The target is an intradiol ring-cleavage dioxygenase domain-containing protein from Actinoplanes.

Target sequence: MNRENVPLTVKLRLMSANSGRPVPGYRVNLWHCDRASGGEQTSDTSGWVAFPSAFPGESAGHWPHMHFEVYRDSRAVHAAQLVLPGDGRHAAPMSLAADTCFAGGWPLEIPSMTGDPNRGLVATRTVDL

Starting minibinder sequence: MTAEERFERLREVLGLSAKQLPRFLERYKDISKSPLYKDMLKQLIGEENAKILEEAYKDYKAQ

Predicted structure:
């Protein structure tokens, strides 16, 4: 049981930029650089994927962020990141600029955050494909 | 500083194009409601630029 890390659910909604409709049936692979959280999920009929996770561990020396890729069949069609704030319980995050795993670009990769550290946080982002 | 000077400073500090800055400012509406994000922003861009962001957001809303 991981009571040191704040629970985090990551929810992504895949939307078609061309049609404006949800995109079902695409695979999403999501991971953190230390591989402590993440996985693979397929979007549902409303375009949603959800990953039960935990806030990336502060001991990993990384600013809390996650990577994801979206696949249509075997082809990667989108790649991006989620840049997270602090979890509300632990020391201020380390410098993002010093994080060698971070691919750059943060202002547009910030998800909406809801919930609280005691009940768990939910990070939500719409992904236009 | 004028409003345009603040927008230009933020584009440089955030690494955003002229088209990208309005997208960030729309997101800032929700971001600014959380103390966690305010602390994150101060850490990432510094207190001076965080104040410039607050003023630029006021200018942006007035448009």
């Amino acid at each position: 049981m991981n009571r040191e890390n704040v629970p985090l659910t990551v929810k992504l909604r895949l939307m078609s930029a061309n049609s404006g409709r949800p995109v079902p049936g695409y695979r999403v692979n999501l991971w953190h650089c230390d591989r402590a959280s993440g996985g693979e999920q397929t979007s549902d009929t409303s375009g949603w994927v959800a990953f039960p996770s935990a806030f990336p561990g502060e001991s990993a020396g990384h600013w809390p962020h996650m990577h994801f890729e979206v696949y249509r069949d075997s082809r990667a069609v989108h790649a991006a990141q989620l840049v997270l704030p602090g979890d509300g319980r632990h020391a201020a995050p380390m410098s993002l600029a010093a994080d060698t795993c971070f691919a750059g670009g943060w202002p547009l990769e910030i998800p909406s955050m809801t919930g609280d550290p005691n009940r768990g946080l939910v990070a939500t982002r719409t992904v236009d494909l | 500083m004028t409003a345009e000077e603040r927008f230009e400073r933020l584009r440089e500090v955030l690494g955003l194009s002229a088209k990208q800055l309005p997208r960030f400012l729309e997101r800032y509406k929700d971001i600014s409601k959380s103390p966690l994000y305010k602390d994150m922003l101060k850490q990432l861009i510094g207190e001076e630029n965080a104040k410039i962001l607050e003023e630029a957001y006021k200018d942006y809303k007035a448009q």

All structures and changes in binding described here are computed from modelled interfaces, not measured.

The first step makes three substitutions in the binder: L16S, F24M and Q43A. L16 rests against the target's P107 and L108, F24 against P107, and Q43 against W63. The variant ranks lower than the start and has no reliable pose. Serine gives up much of leucine's nonpolar surface, a plausible cost, though any of the three could be responsible.

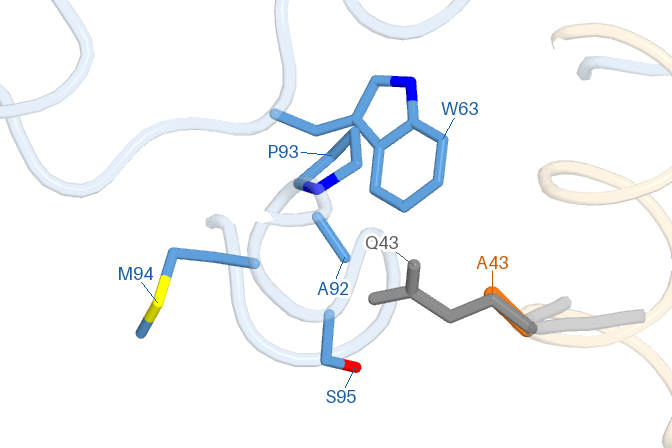
Q43A, overlaid on the earlier pose near target W63 and M94, with the old side chain gray, the new one orange and target residues blue. These views use one predicted model apiece and draw its polar contacts as dashes; a bond that most other predictions lack is treated as absent in the text.

Next come R23A, F24E and L44I. R23 touches target L108, F24 meets P107, and L44, on the binder's third helix, lies against W63, L96 and W106. This version also ranks lower, and the model cannot place it with confidence. Glutamate probably makes a poor partner for a nonpolar proline ring.

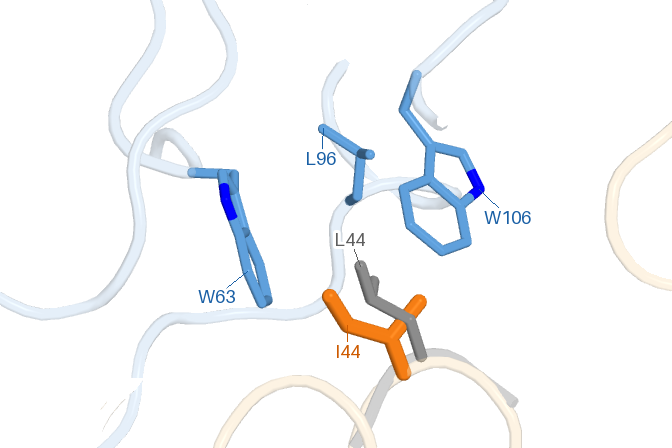
L44I, overlaid on the earlier pose beside target W63, L96 and W106.

F24L is then paired with Y37Q. F24 sits on target P107, while Y37 covers P85, I110 and M113 and hydrogen-bonds to the backbone of P111. The pair ranks below the start, with its binding mode unresolved. Two aromatic rings go at once, so their effects cannot be separated.

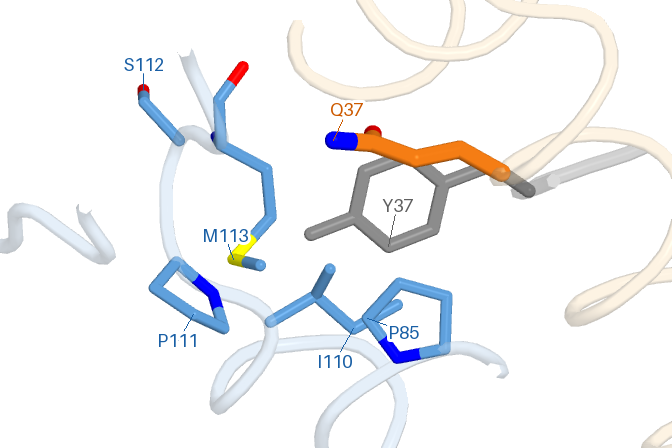
Y37Q, overlaid on the earlier pose near target P85, I110, P111 and M113.

R23Q, Y37R and Q43P replace the side chains facing target L108, the patch around P111, and W63, respectively. The ranking drops, and no dependable pose emerges. Proline lacks the backbone NH that a helix needs for its hydrogen bonds, so it may disrupt the third helix.

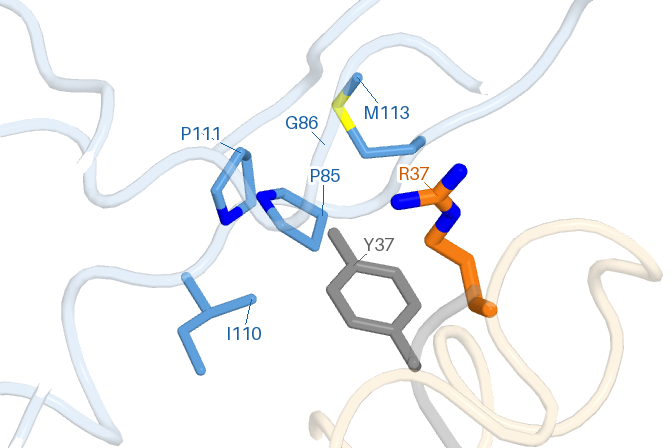
Y37R with target P85, I110, P111 and M113.

Y37R appears again, now with I31F on the second helix. Both original residues touch target I110. The result ranks lower and its placement is uncertain. A long, charged arginine may suit this mostly nonpolar patch poorly, or phenylalanine may crowd it.

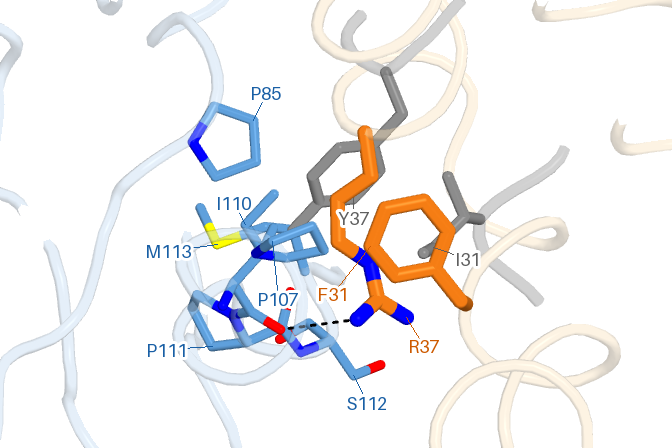
Y37R and I31F around target P85, I110 and M113.

R23L and F24V alter neighbors on the second helix that contact target L108 and P107. They rank lower, again without a trustworthy pose. Valine is shorter than phenylalanine and less comfortable in a helix, which could weaken the fit against P107.

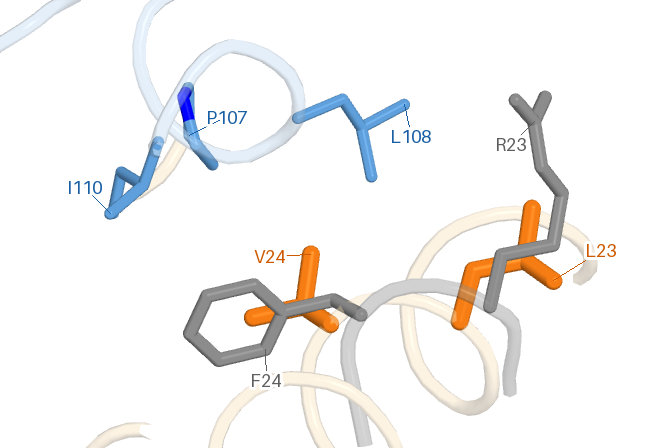
F24V and R23L beside target P107, L108 and I110.

The following step combines Q20L, R23N and M40K. Q20 and R23 both touch target L108, and M40 nestles among W63, P85, W106 and I110. The combination ranks lower, and the model settles on no clear arrangement. Lysine is a natural suspect, since it brings a charge into hydrophobic surroundings.

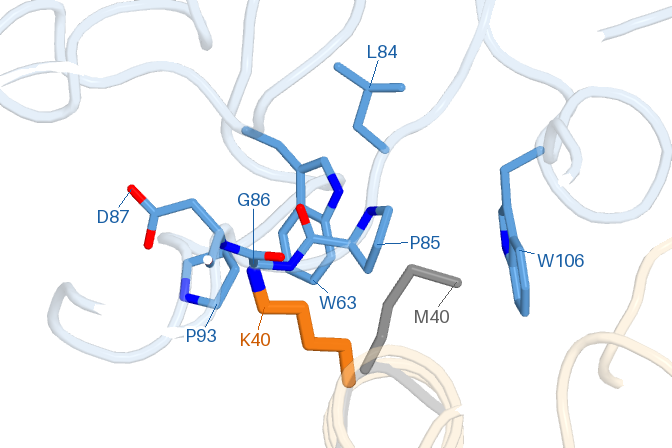
M40K, overlaid on the earlier pose among target W63, P85 and W106.

Q43I and Y60H follow. Q43 leans on target W63, whereas Y60, on the fourth helix, has no lasting contact with the target. This variant ranks far higher and becomes the working design. I43 lies against D87, and H60 stays clear of the interface. Isoleucine's compact, nonpolar side chain may fit the target's loop better than glutamine, although an indirect contribution from H60 cannot be excluded.

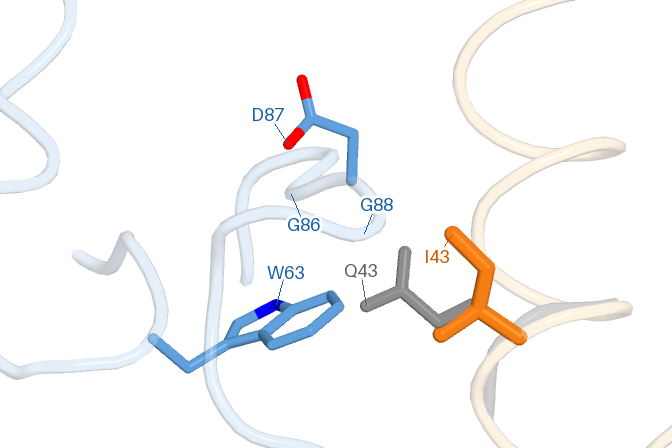
Q43I near target W63, D87 and G88, with the old binder overlaid on the new pose.

To this design are added P35E, Y37N and K51R. P35 and K51 have no regular target partners. Y37 now hydrogen-bonds to the backbone of target V83 and packs across V83, L84, P85, I110, P111 and M113. The trio ranks higher and is carried forward. N37 trades that broad packing for a hydrogen bond to the P111 backbone, and binder M40 gains contact with L84, while E35 and R51 remain off the interface. A short amide may reach the backbone neatly while leaving room for M40. Removing proline could also help the third helix.

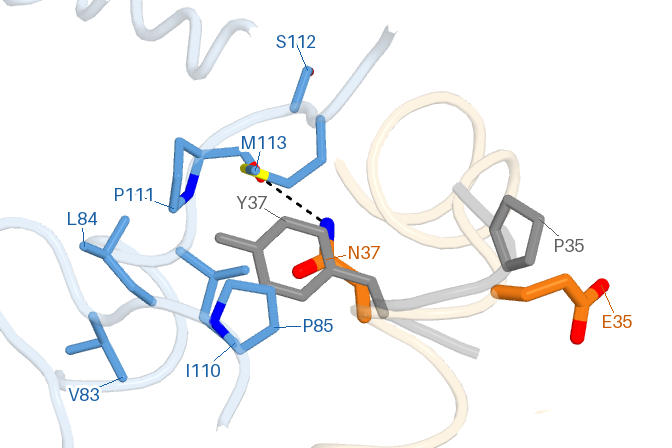
Y37N and P35E near target V83, P85, P111 and M113.

Q20L and M40I come next. Q20 touches target L108, and M40 reaches W63, L84, P85 and I110. The pair ranks far lower than the working design and cannot be docked convincingly. Isoleucine stays hydrophobic but branches near the backbone, so it may be unable to follow methionine's path between these residues.

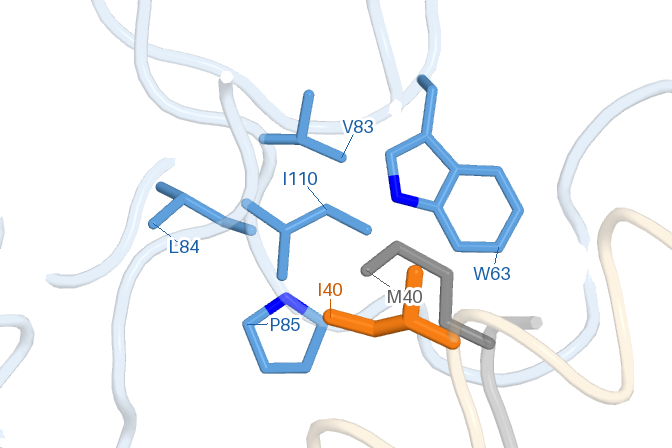
M40I among target W63, L84, P85 and I110.

Another step brings Q20R, L41V and L44I. Q20 meets target L108, L41 meets W106, and L44 now contacts W63, F102 and W106. It ranks lower. R20 keeps the L108 contact, but V41 only grazes W106 and I110, and I44 loses F102 while holding both tryptophans. Looser packing around W106 is the likely cost.

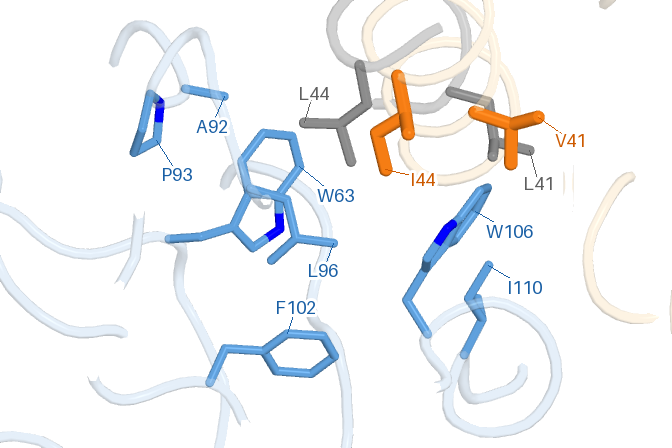
L44I and L41V near target W63, F102, W106 and I110.

L36A, N37L and D39S all fall on the third helix. L36 touches target P85 and L121, N37 bonds to the P111 backbone, and D39 has no steady partner. The variant ranks far lower. A36 keeps only P85, and L37 packs against P85, I110 and M113 but cannot make the hydrogen bond. Binder S34 loses M113, M40 loses L84, and R27 settles against L108, close to the similarly charged target R125. The added nonpolar contact at 37 apparently does not make up for these losses.

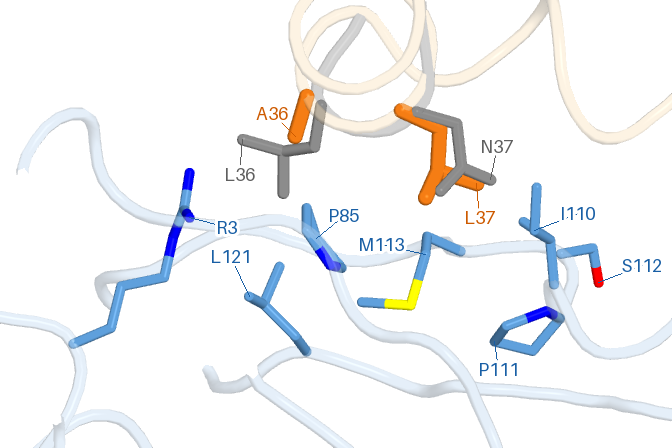
N37L and L36A near target P85, P111, M113 and L121.

L44W and I45Y introduce aromatic rings where L44 contacts target W63, F102 and W106, and I45 contacts W106. The ranking falls steeply, and no credible pose remains. There may simply be too little room beside the target's own rings.

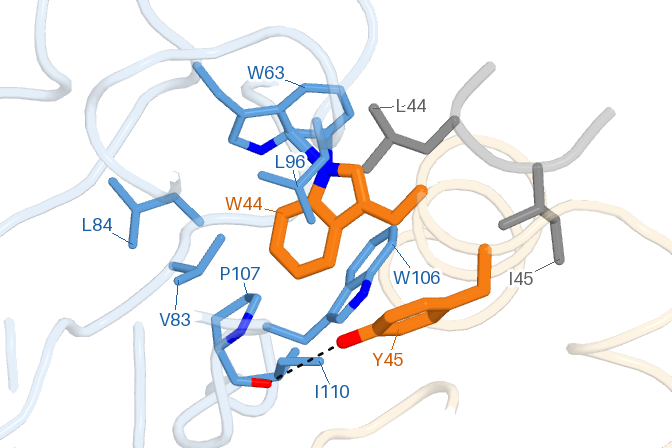
L44W and I45Y around target W63, L96 and W106.

L14R, L16F and F24V change residues that converge on target P107, with L14 also touching W106 and L16 touching G105. Together they rank far lower, leaving the binder's position in doubt. Adding charge and reshaping the neighboring side chains probably spoils the nonpolar cradle around the proline.

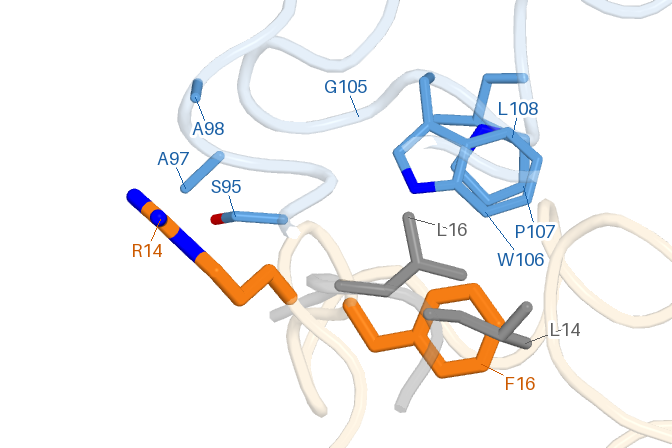
L14R and L16F, overlaid on the earlier pose near target G105, W106 and P107.

Then come L14V, G15K and N37Q. L14 lies on target W106 and P107, G15 brushes G105, and N37 bonds to the P111 backbone. This set ranks far lower too, with no well-defined complex. Valine has less reach, lysine may strain a turn that suits glycine, and glutamine's extra carbon may misplace the amide.

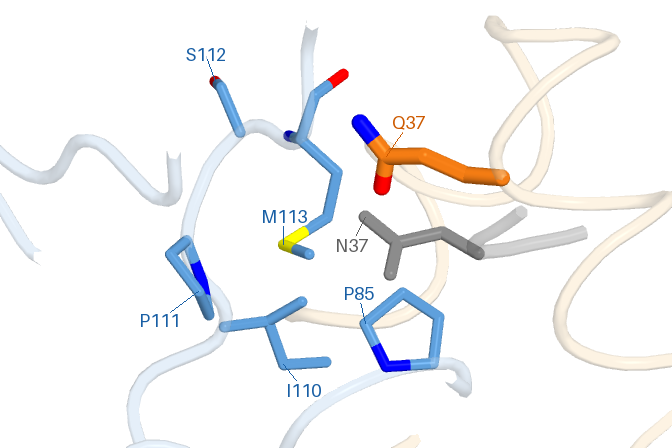
N37Q beside target P85, I110, P111 and M113.

L14W and Q20L replace side chains facing target W106 and P107, and L108, respectively. The variant ranks far lower. The binder shifts: W14 lands on W63 and forms a backbone-to-backbone hydrogen bond with L96, while L20 just skims G105 and L108. Binder I43 picks up G88, but L16 leaves P107, and both L41 and L44 leave W106. Tryptophan may be too bulky for the original arrangement, and the new contacts seem a poor exchange.

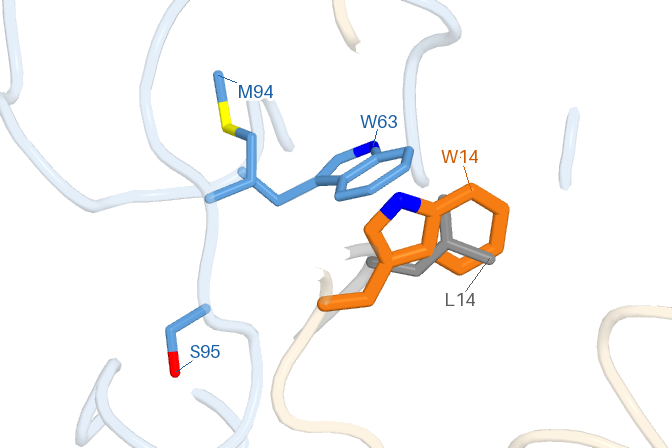
L14W near target W63, M94 and S95, with the old binder overlaid on the new pose.

F24V, I31M and L44S are tried together. F24 contacts target P107, I31 contacts I110, and L44 contacts W63, F102 and W106. They rank far below the working design and yield no firm pose. Small, polar serine would likely leave a gap against the aromatic cluster, compounding any loss at P107.

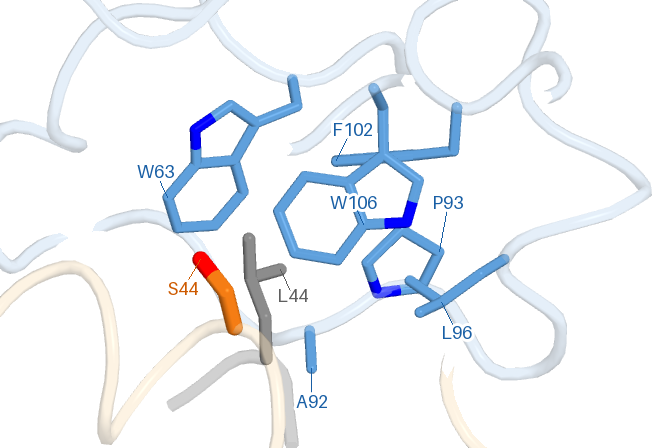
L44S, overlaid on the earlier pose near target W63, F102 and W106.

R23Q, L36M and K38I follow. R23 touches target L108, L36 touches P85 and L121, and K38 makes no consistent contact. The variant ranks higher and takes over as the working design. M36 keeps both of leucine's partners and also reaches target R3. Q23 has only a faint contact with L108, and I38 has no steady one. Methionine's longer, flexible chain is a plausible source of the gain, though the substitutions are not tested separately.

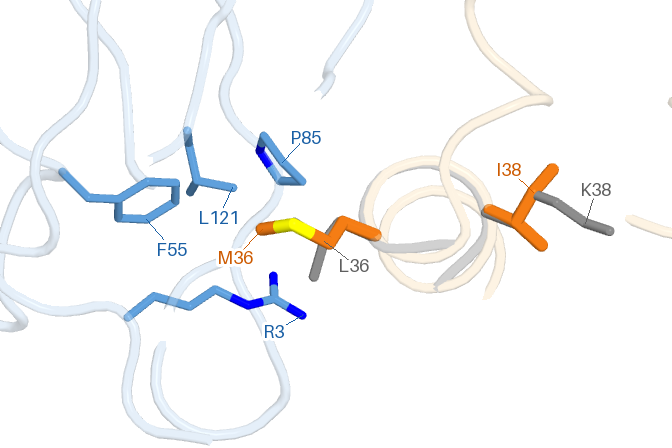
L36M and K38I near target R3, F55, P85 and L121.

L14Q is then combined with R27I. L14 packs against target W106 and P107, while R27 hydrogen-bonds to the backbone of L108 and sits near the positive R125. The pair ranks far lower, and its pose is unreliable. Any relief from charge repulsion is presumably outweighed by the missing hydrogen bond, the polar residue at 14, or both.

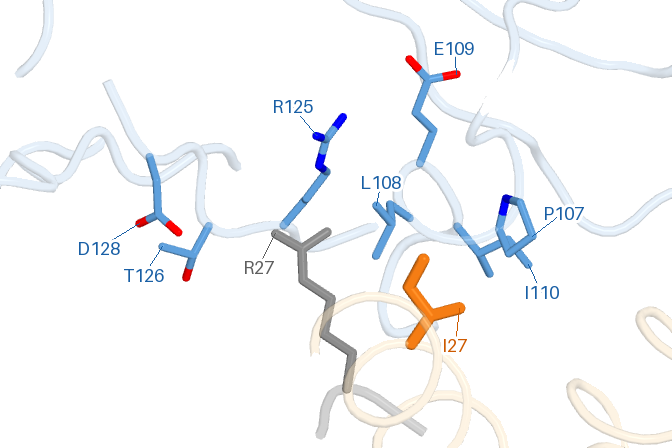
R27I, overlaid on the earlier pose near target L108, I110 and R125.

The best design overall therefore carries R23Q, P35E, L36M, Y37N, K38I, Q43I, K51R and Y60H. It ranks far higher than the start, and its interface is predicted with confidence.

Final sequence: MTAEERFERLREVLGLSAKQLPQFLERYKDISKSEMNIDMLKILIGEENARILEEAYKDHKAQ

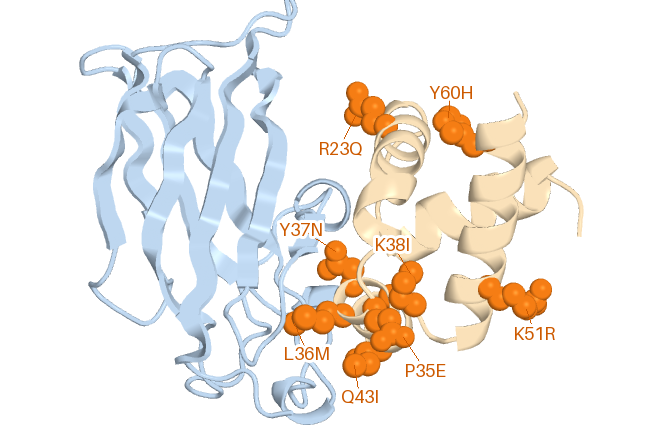
The final complex, with the target pale blue, the binder pale orange and side chains that differ from the start as orange spheres.

For this target, the predictions favor a closely fitted, mostly nonpolar surface. Binder L14, L16 and F24 enclose target P107, while L14, L41, L44 and I45 cover W106. A flexible methionine at 40 reaches W63, L84, P85 and I110, with I31 also on I110. Isoleucine at 43 lies against W63 and D87, and methionine at 36 spans R3, P85 and L121.

The favored polar residues include a short asparagine at 37, bonded to the P111 backbone, and arginine at 27, bonded to the L108 backbone despite nearby R125. Glutamine stays at 20, against L108.

The models argue against charged or polar side chains at 14, 24, 40 and 44, bulky rings at 14, 44 and 45, and swaps to valine or isoleucine at 14, 24, 40, 41 and 44. Since every step changes several residues, these preferences are inferences, best supported at 14, 24 and 44, where varied replacements all appear in designs that rank lower.